Side-chain changes in a minibinder against ribosomal protein eL20

The site on large ribosomal subunit protein eL20 poses a mixed chemical problem. It presents backbone groups that need hydrogen-bond partners, aromatic and aliphatic side chains spread over a helix and several strands, and charges of both signs. A binder has to cover the nonpolar surface while compensating the polar groups for the water they lose. Every structure and outcome here comes from prediction, and none has been measured.

Target sequence: MPTKAKGEQLREFVVIGRKLPSDKDPNPPMYKMQIFATNHVIAKSRFWYFTSMLRRVKKANGEIVSCEEVFERRPGSIKNYGIWLKYDSRTNHHNMYREYRDNTVAGAVTQCYRDMGARHRAQADRIHVIFVLLCV

Starting minibinder, 78 residues: EKRLAKPVFEEGNKKAVAFVDKKYGLIFVANLDKDTYEVVIMKEDGKKERKKLSKEELKKFLEKLGVDFEEFEKVLNQ

Predicted structure:
């Protein structure tokens, strides 16, 4: 799975998928997930990664119904983004959760990389964003 | 103080609220039926835990983690 590279911006997607219909289950439920990713390919991959943890469905036995980018209607509003990340130090792997206030997810991620560089001297290629939450 | 996210996952009309706890990791909580909830925990090592909890068990679980149950219900029903 490609890691997010420095300079690539996270975008918001809504991905919908389901199990493949069959004679025994002709109308399986739709799964819908908010995903922050740099492109549609990564968004679909992360959808299957997380949805398979939540339900018994996999890419191999399911289908993507839609994968659409969501555009911010109020771009000037300040939001609270929670970023769950994995940091690979030279000796260990660390899970960290940090919250950042910003008007875009891309801005929040930029703050996160800067923060990780300052506090942990972390290089961007060792930081892996696992999940982004838009907190209320 | 834990901040709750907007519902991040839906199965039909059922929604899941997500939050992070330092000890447990990424936690998803969804309504299964009237009095039953499902909690899925994604740990840092990639392992997952799944629990079915009654409403009262969920209240105790959330309170232990510092999450107000009434706020959780408000967010879940958005």
């Amino acid at each position: 799975m490609p890691t997010k590279a420095k300079g690539e911006q996270l975008r918001e997607f809504v991905v919908i998928g389901r199990k493949l219909p069959s004679d025994k289950d002709p109308n399986p439920p739709m799964y819908k997930m908010q995903i922050f990713a740099t492109n549609h390919v990564i968004a679909k991959s992360r959808f299957w990664y997380f949805t398979s943890m939540l339900r018994r469905v996999k890419k191999a036995n399911g289908e993507i119904v839609s994968c659409e980018e969501v555009f911010e209607r109020r771009p000037g509003s300040i939001k609270n983004y929670g970023i769950w990340l994995k940091y690979d130090s030279r000796t260990n792997h660390h899970n960290m959760y940090r919250e950042y206030r910003d008007n875009t997810v891309a801005g929040a991620v930029t703050q996160c990389y800067r923060d990780m560089g300052a506090r942990h001297r972390a290089q961007a290629d060792r930081i892996h964003v696992i999940f982004v939450l838009l907190c209320v | 103080e834990k901040r709750l996210a907007k519902p991040v996952f839906e199965e039909g009309n059922k929604k899941a609220v997500a939050f992070v706890d330092k000890k447990y990791g990424l936690i998803f909580v969804a309504n299964l039926d009237k009095d039953t909830y499902e909690v899925v925990i994604m740990k840092e090592d990639g392992k997952k835990e799944r629990k079915k909890l009654s409403k009262e068990e969920l209240k105790k679980f959330l309170e232990k983690l510092g999450v107000d149950f009434e706020e959780f219900e408000k967010v879940l029903n958005q």

In the starting model, the binder's first strand pairs with the target backbone at Lys32 and Gln34, while its other strands face target Met53, Leu54, Trp84 and their neighbors. A script chooses the mutations, which are always in the binder. Each candidate is built from the best design so far, called the parent sequence, and compared with it.

Candidate 1 carries p.Val8Thr and p.Glu11Tyr, both in strand 1. Val8 shares a backbone hydrogen bond with target Gln34 and rests against target Phe131. Glu11 contacts target Pro29 and Tyr31 and forms a salt bridge with target Arg55. The modelled interface deteriorates sharply. The binder can no longer be placed reliably, so its new contacts cannot be read. Losing a charge pair while making a packing residue more polar may unsettle the strand, but the two effects are not separated.

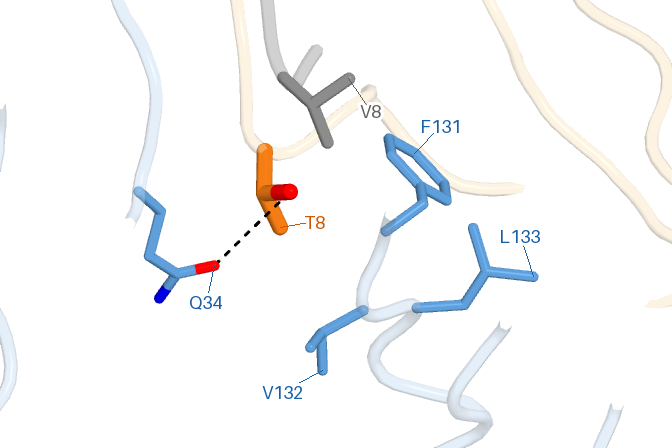
Binder p.Val8Thr, with the old side chain gray, the new one orange, and target Gln34, Phe131, Val132 and Leu133 blue. Each close-up shows one of several predicted models, with close polar atoms joined by dashes; some don't hold up in repeat predictions, and the text doesn't count them.

Candidate 2 combines p.Lys2Ala, at a loop position with no lasting target contact, and p.Val40Thr in strand 4, where valine lies against target Leu54. The pair is computed to be unfavorable. Thr40 still meets that leucine, while binder Leu26 loses target Trp84. These contacts do not reveal which mutation is responsible.

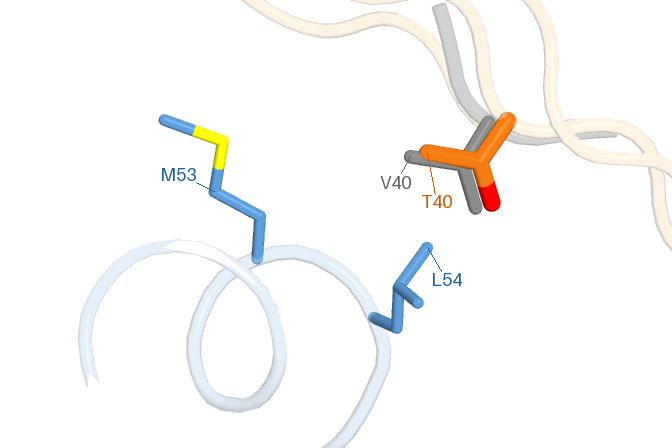
Binder p.Val40Thr beside target Met53 and Leu54.

Candidate 3 is p.Lys48Val in strand 5. The lysine lies along target Met53 and donates a hydrogen bond to its backbone. This candidate is inferior by the score. Val48 keeps the nonpolar contact but has no side-chain donor, so the missing hydrogen bond is the likely cost.

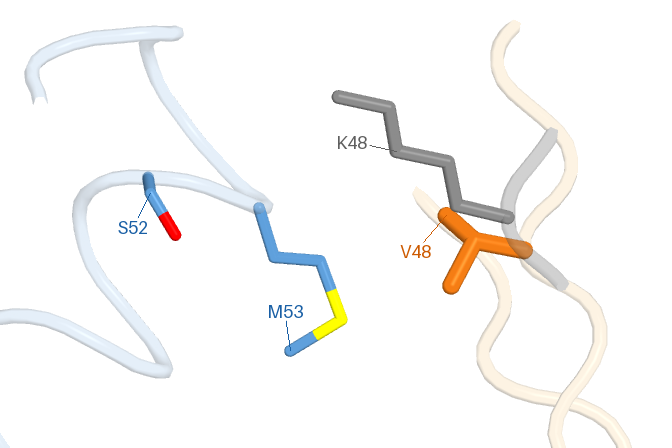
Binder p.Lys48Val with target Ser52 and Met53.

Candidate 4 introduces p.Lys43Phe in strand 4 and p.Gly46Tyr in strand 5. Lys43 only grazes target Trp84, and Gly46 has no consistent partner. The result is computed to be strongly unfavorable. Phe43 brushes target Asn95, and Tyr46 reaches target Lys86. The contacts do not explain so large a decline, although replacing glycine could strain the turn between these strands.

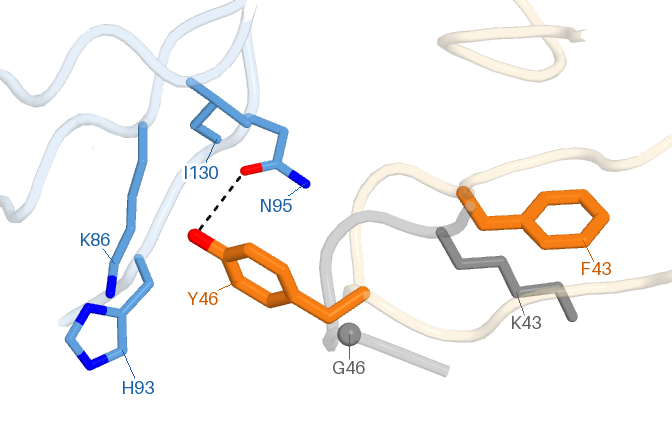
Binder p.Gly46Tyr and p.Lys43Phe with target Lys86, His93, Asn95 and Ile130.

Candidate 5 makes p.Lys6Arg in the loop before strand 1. Lys6 contacts target Leu134 and Val136 and shares a backbone hydrogen bond with the former. The modelled interface deteriorates. Arg6 only skims target Glu12, Gln34, Leu134 and Val136, and the backbone bond is gone. Binder Met42 also loses target Phe50, and binder Arg50 its bond to the backbone of target Leu54. With charge conserved, the bulkier guanidinium group may be shifting how the binder sits.

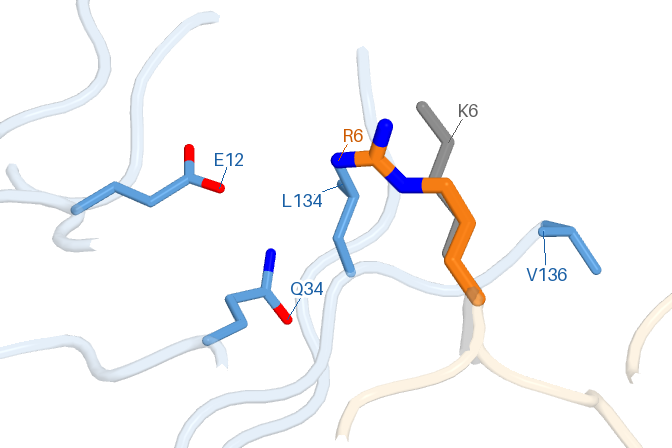
Binder p.Lys6Arg among target Glu12, Gln34, Leu134 and Val136.

Candidate 6 pairs p.Leu4Tyr in that loop with p.Ala18Ile in strand 2. Leu4 bonds backbone to backbone with target Val136, and Ala18 lightly touches target Leu133. By the score, the candidate is inferior. Tyr4 leans on target Val136 without the hydrogen bond. Ile18 reaches target Phe131 as binder Phe28 loses it, and binder Arg3 leaves target Glu99 and Cys135. The added bulk seems to displace existing interactions.

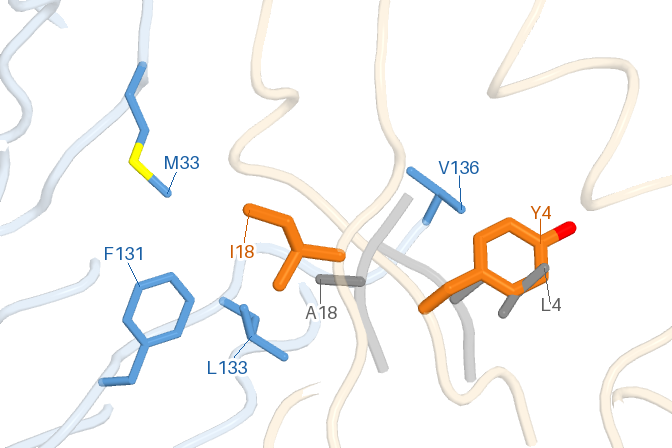
Binder p.Leu4Tyr and p.Ala18Ile with target Met33, Phe131, Leu133 and Val136.

Candidate 7 has p.Phe28Leu in strand 3 and p.Glu38Tyr in strand 4. Phe28 spans target Leu54 and Phe131, while Glu38 forms a salt bridge with target Arg55. Together they are computed to be unfavorable. Leu28 retains only target Phe131, and Tyr38 trades the charge pair for contact with target Leu54. New backbone bonds form to target Asn95, but binder Phe9, Gly12 and Val40 lose their links to target Met33, Met30 and Leu54, respectively. These losses and the missing salt bridge plausibly outweigh the gains.

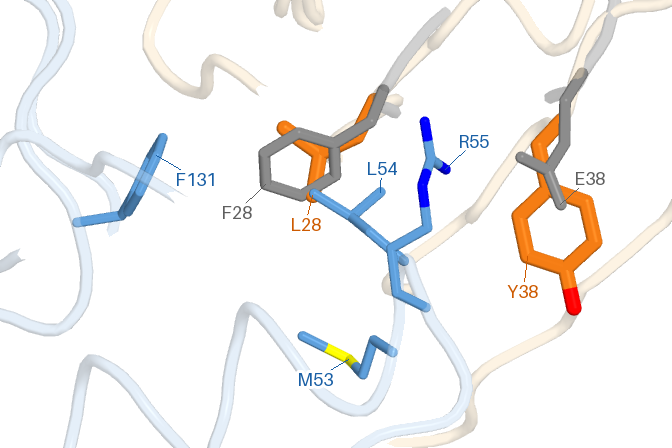
Binder p.Phe28Leu and p.Glu38Tyr with target Met53, Leu54, Arg55 and Phe131.

Candidate 8 joins p.Ala18Arg with p.Glu44Pro. Ala18 is in marginal contact with target Leu133, and Glu44, in the loop after strand 4, touches target Asn95 and bonds to it through the backbone. Here the modelled interface deteriorates. Arg18 lies against target Leu133, and Pro44 meets target Trp84 and Asn95 without the hydrogen bond. Binder Phe28 again loses target Phe131, hinting that a large residue at position 18 disturbs nearby packing, though neither mutation is isolated.

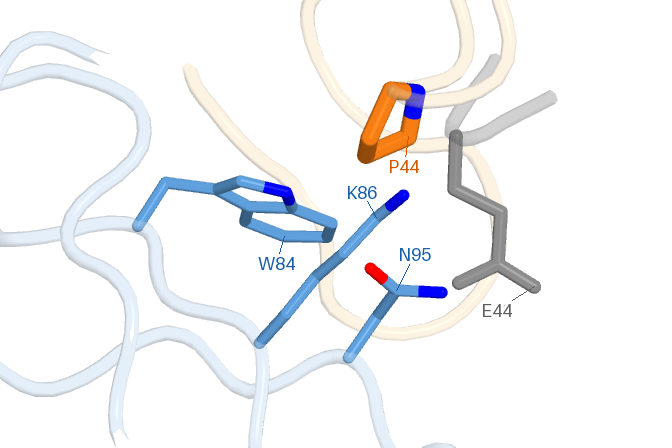
Binder p.Glu44Pro with target Trp84, Lys86 and Asn95, the old binder superimposed on the new pose.

Candidate 9 joins p.Ala30Met in strand 3 with p.Glu44Pro. Ala30 just reaches target Arg55, and Glu44 has its contact and backbone bond with target Asn95. The modelled interface improves, and both mutations enter the parent sequence. Met30 still only grazes target Arg55, while Pro44 stays against target Asn95 without the bond. The direct contacts do not explain the gain. Proline might stiffen the loop, or methionine might fill space within the binder.

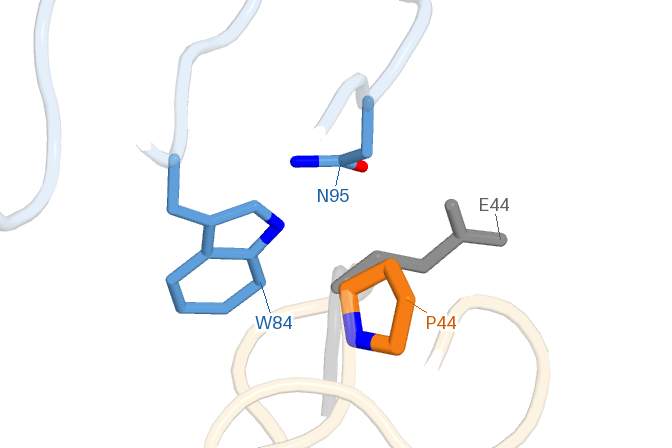
Binder p.Glu44Pro beside target Trp84 and Asn95.

Candidate 10 applies p.Val40Thr alone, at the strand 4 position facing target Leu54. It is superior by the score, and Thr40 is carried forward. The contact persists, so threonine appears to preserve valine's branched shape while adding a hydroxyl that may suit partly polar surroundings. No new target hydrogen bond is seen. The contrast with candidate 2 could reflect either p.Lys2Ala there or the different parent sequence here.

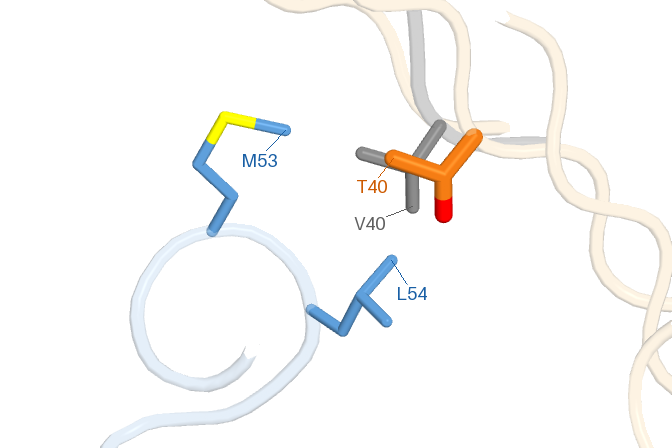
Binder p.Val40Thr facing target Met53 and Leu54.

Candidate 11 is p.Met42Phe in strand 4, where methionine sits among target Phe50, Met53 and Trp84. The mutation is computed to be unfavorable. Phe42 keeps the first two partners and gains target Leu54, but gives up the tryptophan. A flexible chain probably bridges the target's helix and strand better than a rigid ring.

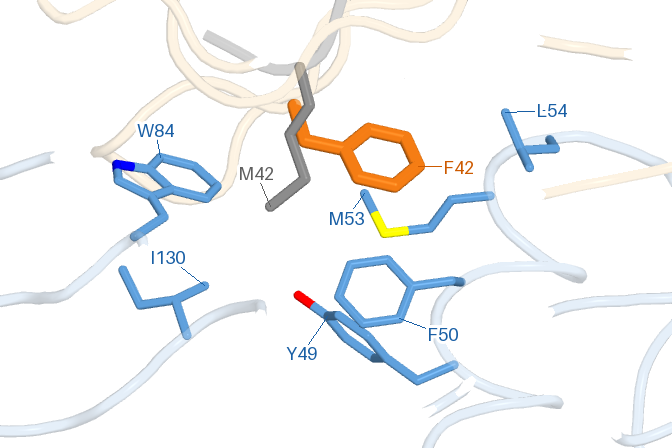
Binder p.Met42Phe among target Phe50, Met53, Leu54 and Trp84.

Candidate 12 combines p.Lys6Arg and p.Met42Phe. In the current parent sequence, Lys6 only brushes target Leu134 and Val136, and Met42 contacts target Phe50, Met53 and Trp84. The combination is inferior by the score. Arg6 settles against target Val136, while Phe42 again exchanges target Trp84 for Leu54. The arginine contact apparently cannot make up for that exchange.

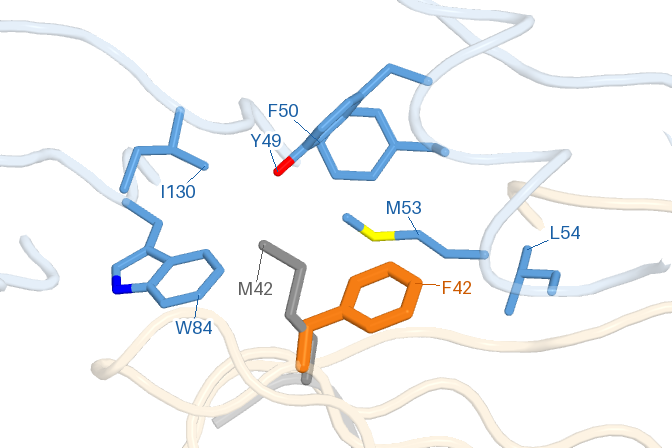
Binder p.Met42Phe with target Tyr49, Phe50, Met53, Leu54, Trp84 and Ile130.

Candidate 13 makes p.Phe9Leu in strand 1, where the ring is surrounded by target Tyr31, Met33, Thr51 and Leu54. The modelled interface deteriorates. Leu9 reaches only the methionine. New hydrogen bonds from binder Arg3 to the target Val136 backbone and from binder Glu11 to target Tyr31 do not compensate. Leucine likely lacks the breadth to fill this pocket.

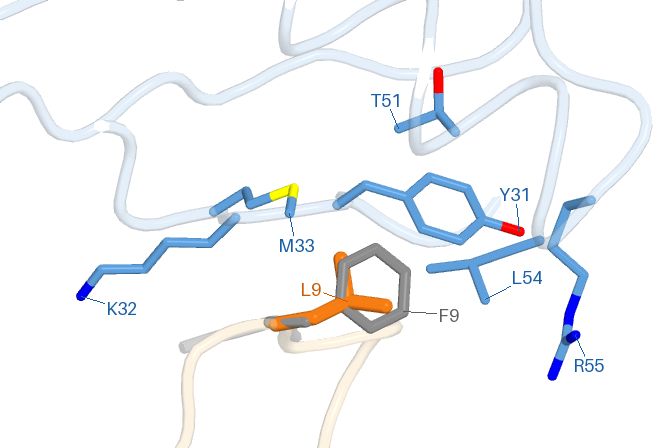
Binder p.Phe9Leu among target Tyr31, Met33, Thr51 and Leu54.

Candidate 14 carries p.Val75Ile in helix 2, where valine contacts target Val136. The modelled interface is essentially unchanged, and the parent sequence keeps valine. Ile75 makes the same contact, suggesting room for an extra carbon but little use for it.

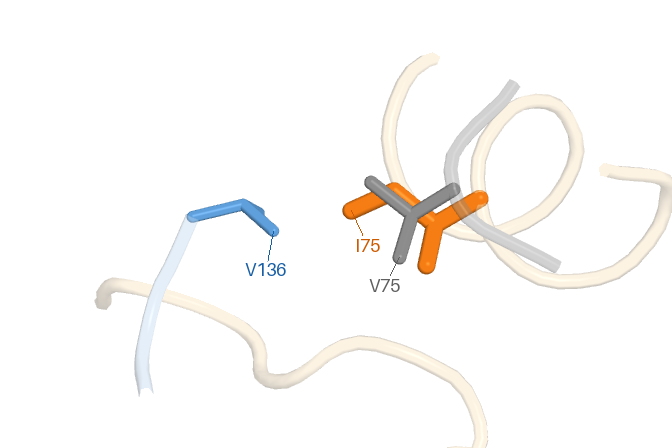
Binder p.Val75Ile next to target Val136.

Candidate 15 brings p.Val20Ser in strand 2 and p.Leu26Tyr in strand 3. Val20 contacts target Trp84 and Tyr97, and Leu26 contacts target Trp84 and Phe131. This candidate is far inferior by the score. Ser20 has no stable partner, and Tyr26 keeps only target Phe131. Binder Met42 also loses target Phe50, and binder Pro44 loses target Asn95. Stripping aliphatic cover from the aromatic patch is the likely cause, with each mutation's share unknown.

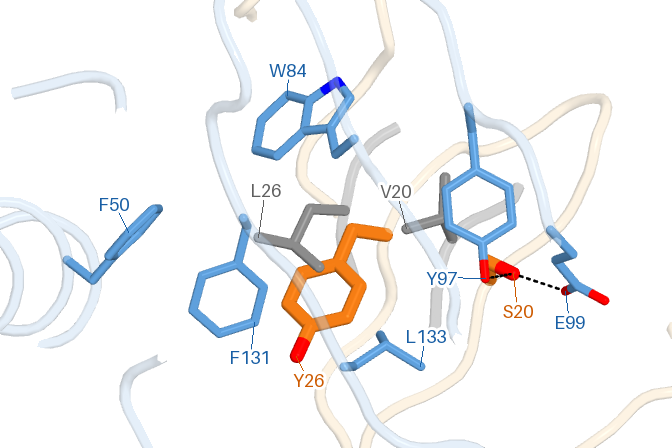
Binder p.Leu26Tyr and p.Val20Ser with target Phe50, Trp84, Tyr97 and Phe131.

Candidate 16 is p.Ala5Leu, at a loop residue tucked against target Leu133. The change is computed to be unfavorable. Leu5 finds no lasting contact, and binder Arg3 loses both its salt bridge to target Glu99 and its contact with target Cys135. Leucine probably does not fit where the methyl group sits and pushes the loop away.

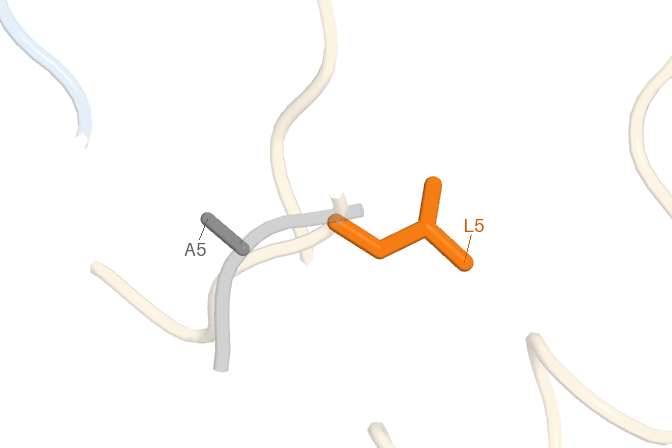
Binder p.Ala5Leu, with the old binder superimposed on the new pose and no target residue near enough to draw.

Candidate 17 makes p.Glu10Asp in strand 1. Glu10 engages target Lys32 through a backbone hydrogen bond, side-chain packing and a salt bridge. The modelled interface deteriorates severely. Asp10 keeps the bond and the packing but loses the salt bridge. Along the strand, binder Phe9 loses target Thr51, binder Glu11 loses target Pro29, and binder Gly12 loses its backbone bond to target Met30. Aspartate is shorter by one methylene, so reach appears to matter as well as charge.

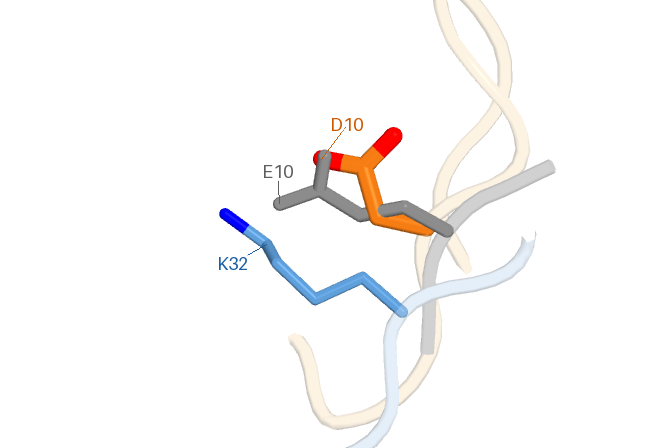
Binder p.Glu10Asp opposite target Lys32.

Candidate 18 combines p.Met42Phe and p.Val75Ile. Met42 lies among target Phe50, Met53 and Trp84, and Val75 against target Val136. The pair is computed to be unfavorable. Ile75 holds its contact, and Phe42 once more takes target Leu54 in place of Trp84. The single-mutation results point to phenylalanine as the liability.

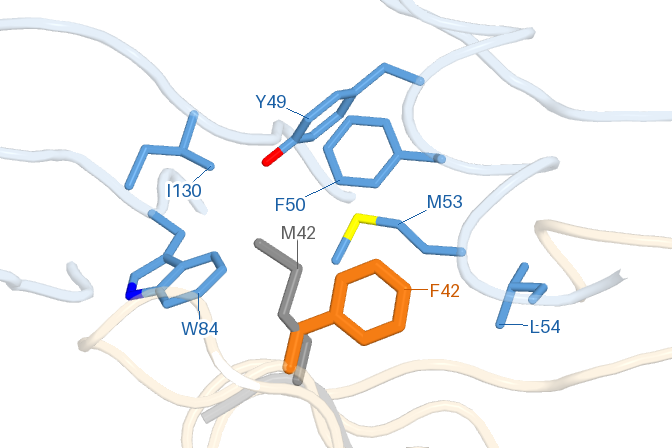
Binder p.Met42Phe near target Phe50, Met53, Leu54 and Trp84.

Candidate 19 is p.Pro44Lys, at the loop position resting on target Asn95. It is about level by the score, so proline stays. Lys44 keeps the contact and restores a backbone hydrogen bond to that asparagine. The bond may offset lost rigidity, or the position may simply be tolerant, which leaves proline's role in candidate 9 uncertain.

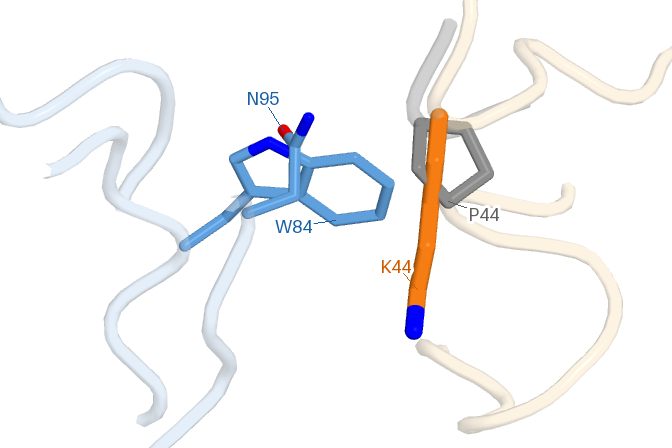
Binder p.Pro44Lys beside target Trp84 and Asn95.

The best design overall is candidate 10, which carries p.Ala30Met, p.Val40Thr and p.Glu44Pro. It is far superior to the starting design by the score, and its interface is predicted with confidence.

Final sequence: EKRLAKPVFEEGNKKAVAFVDKKYGLIFVMNLDKDTYEVTIMKPDGKKERKKLSKEELKKFLEKLGVDFEEFEKVLNQ

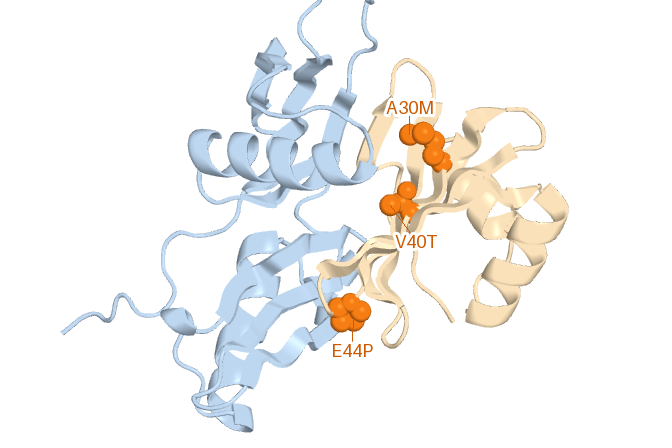
The whole final complex, with the target pale blue, the binder pale orange, and the side chains from p.Ala30Met, p.Val40Thr and p.Glu44Pro as orange spheres.

Against this target, the predictions favor a binder whose residues 8, 10 and 12 pair with the backbone of target Gln34, Lys32 and Met30. That segment does best with a broad aromatic ring at position 9 and with glutamate at position 10, long enough to reach the charge of target Lys32. The best model also keeps binder Glu11 and Glu38 paired with target Arg55, although neither is tested alone.

Over the nonpolar surface, the predictions favor aliphatic residues at binder positions 20 and 26 and flexible methionine at 42, all converging on target Trp84. Beside the target helix, they favor a long hydrogen-bond donor at binder position 48 and, with Met30 and Pro44 present, threonine at 40. Near the target's C-terminus, they favor small Ala5 and lysine at position 6 in the binder loop, with binder Arg3 reaching target Glu99. Binder position 44 also accepts lysine, and 75 accepts isoleucine. The models argue against shortening the side chains at 9, 10 or 48, placing phenylalanine at 42 and crowding the N-terminal loop. On the less certain evidence of paired mutations, they also disfavor bulk at 18, aromatic rings at 43 and 46, and polar replacements over the target's aromatic patch.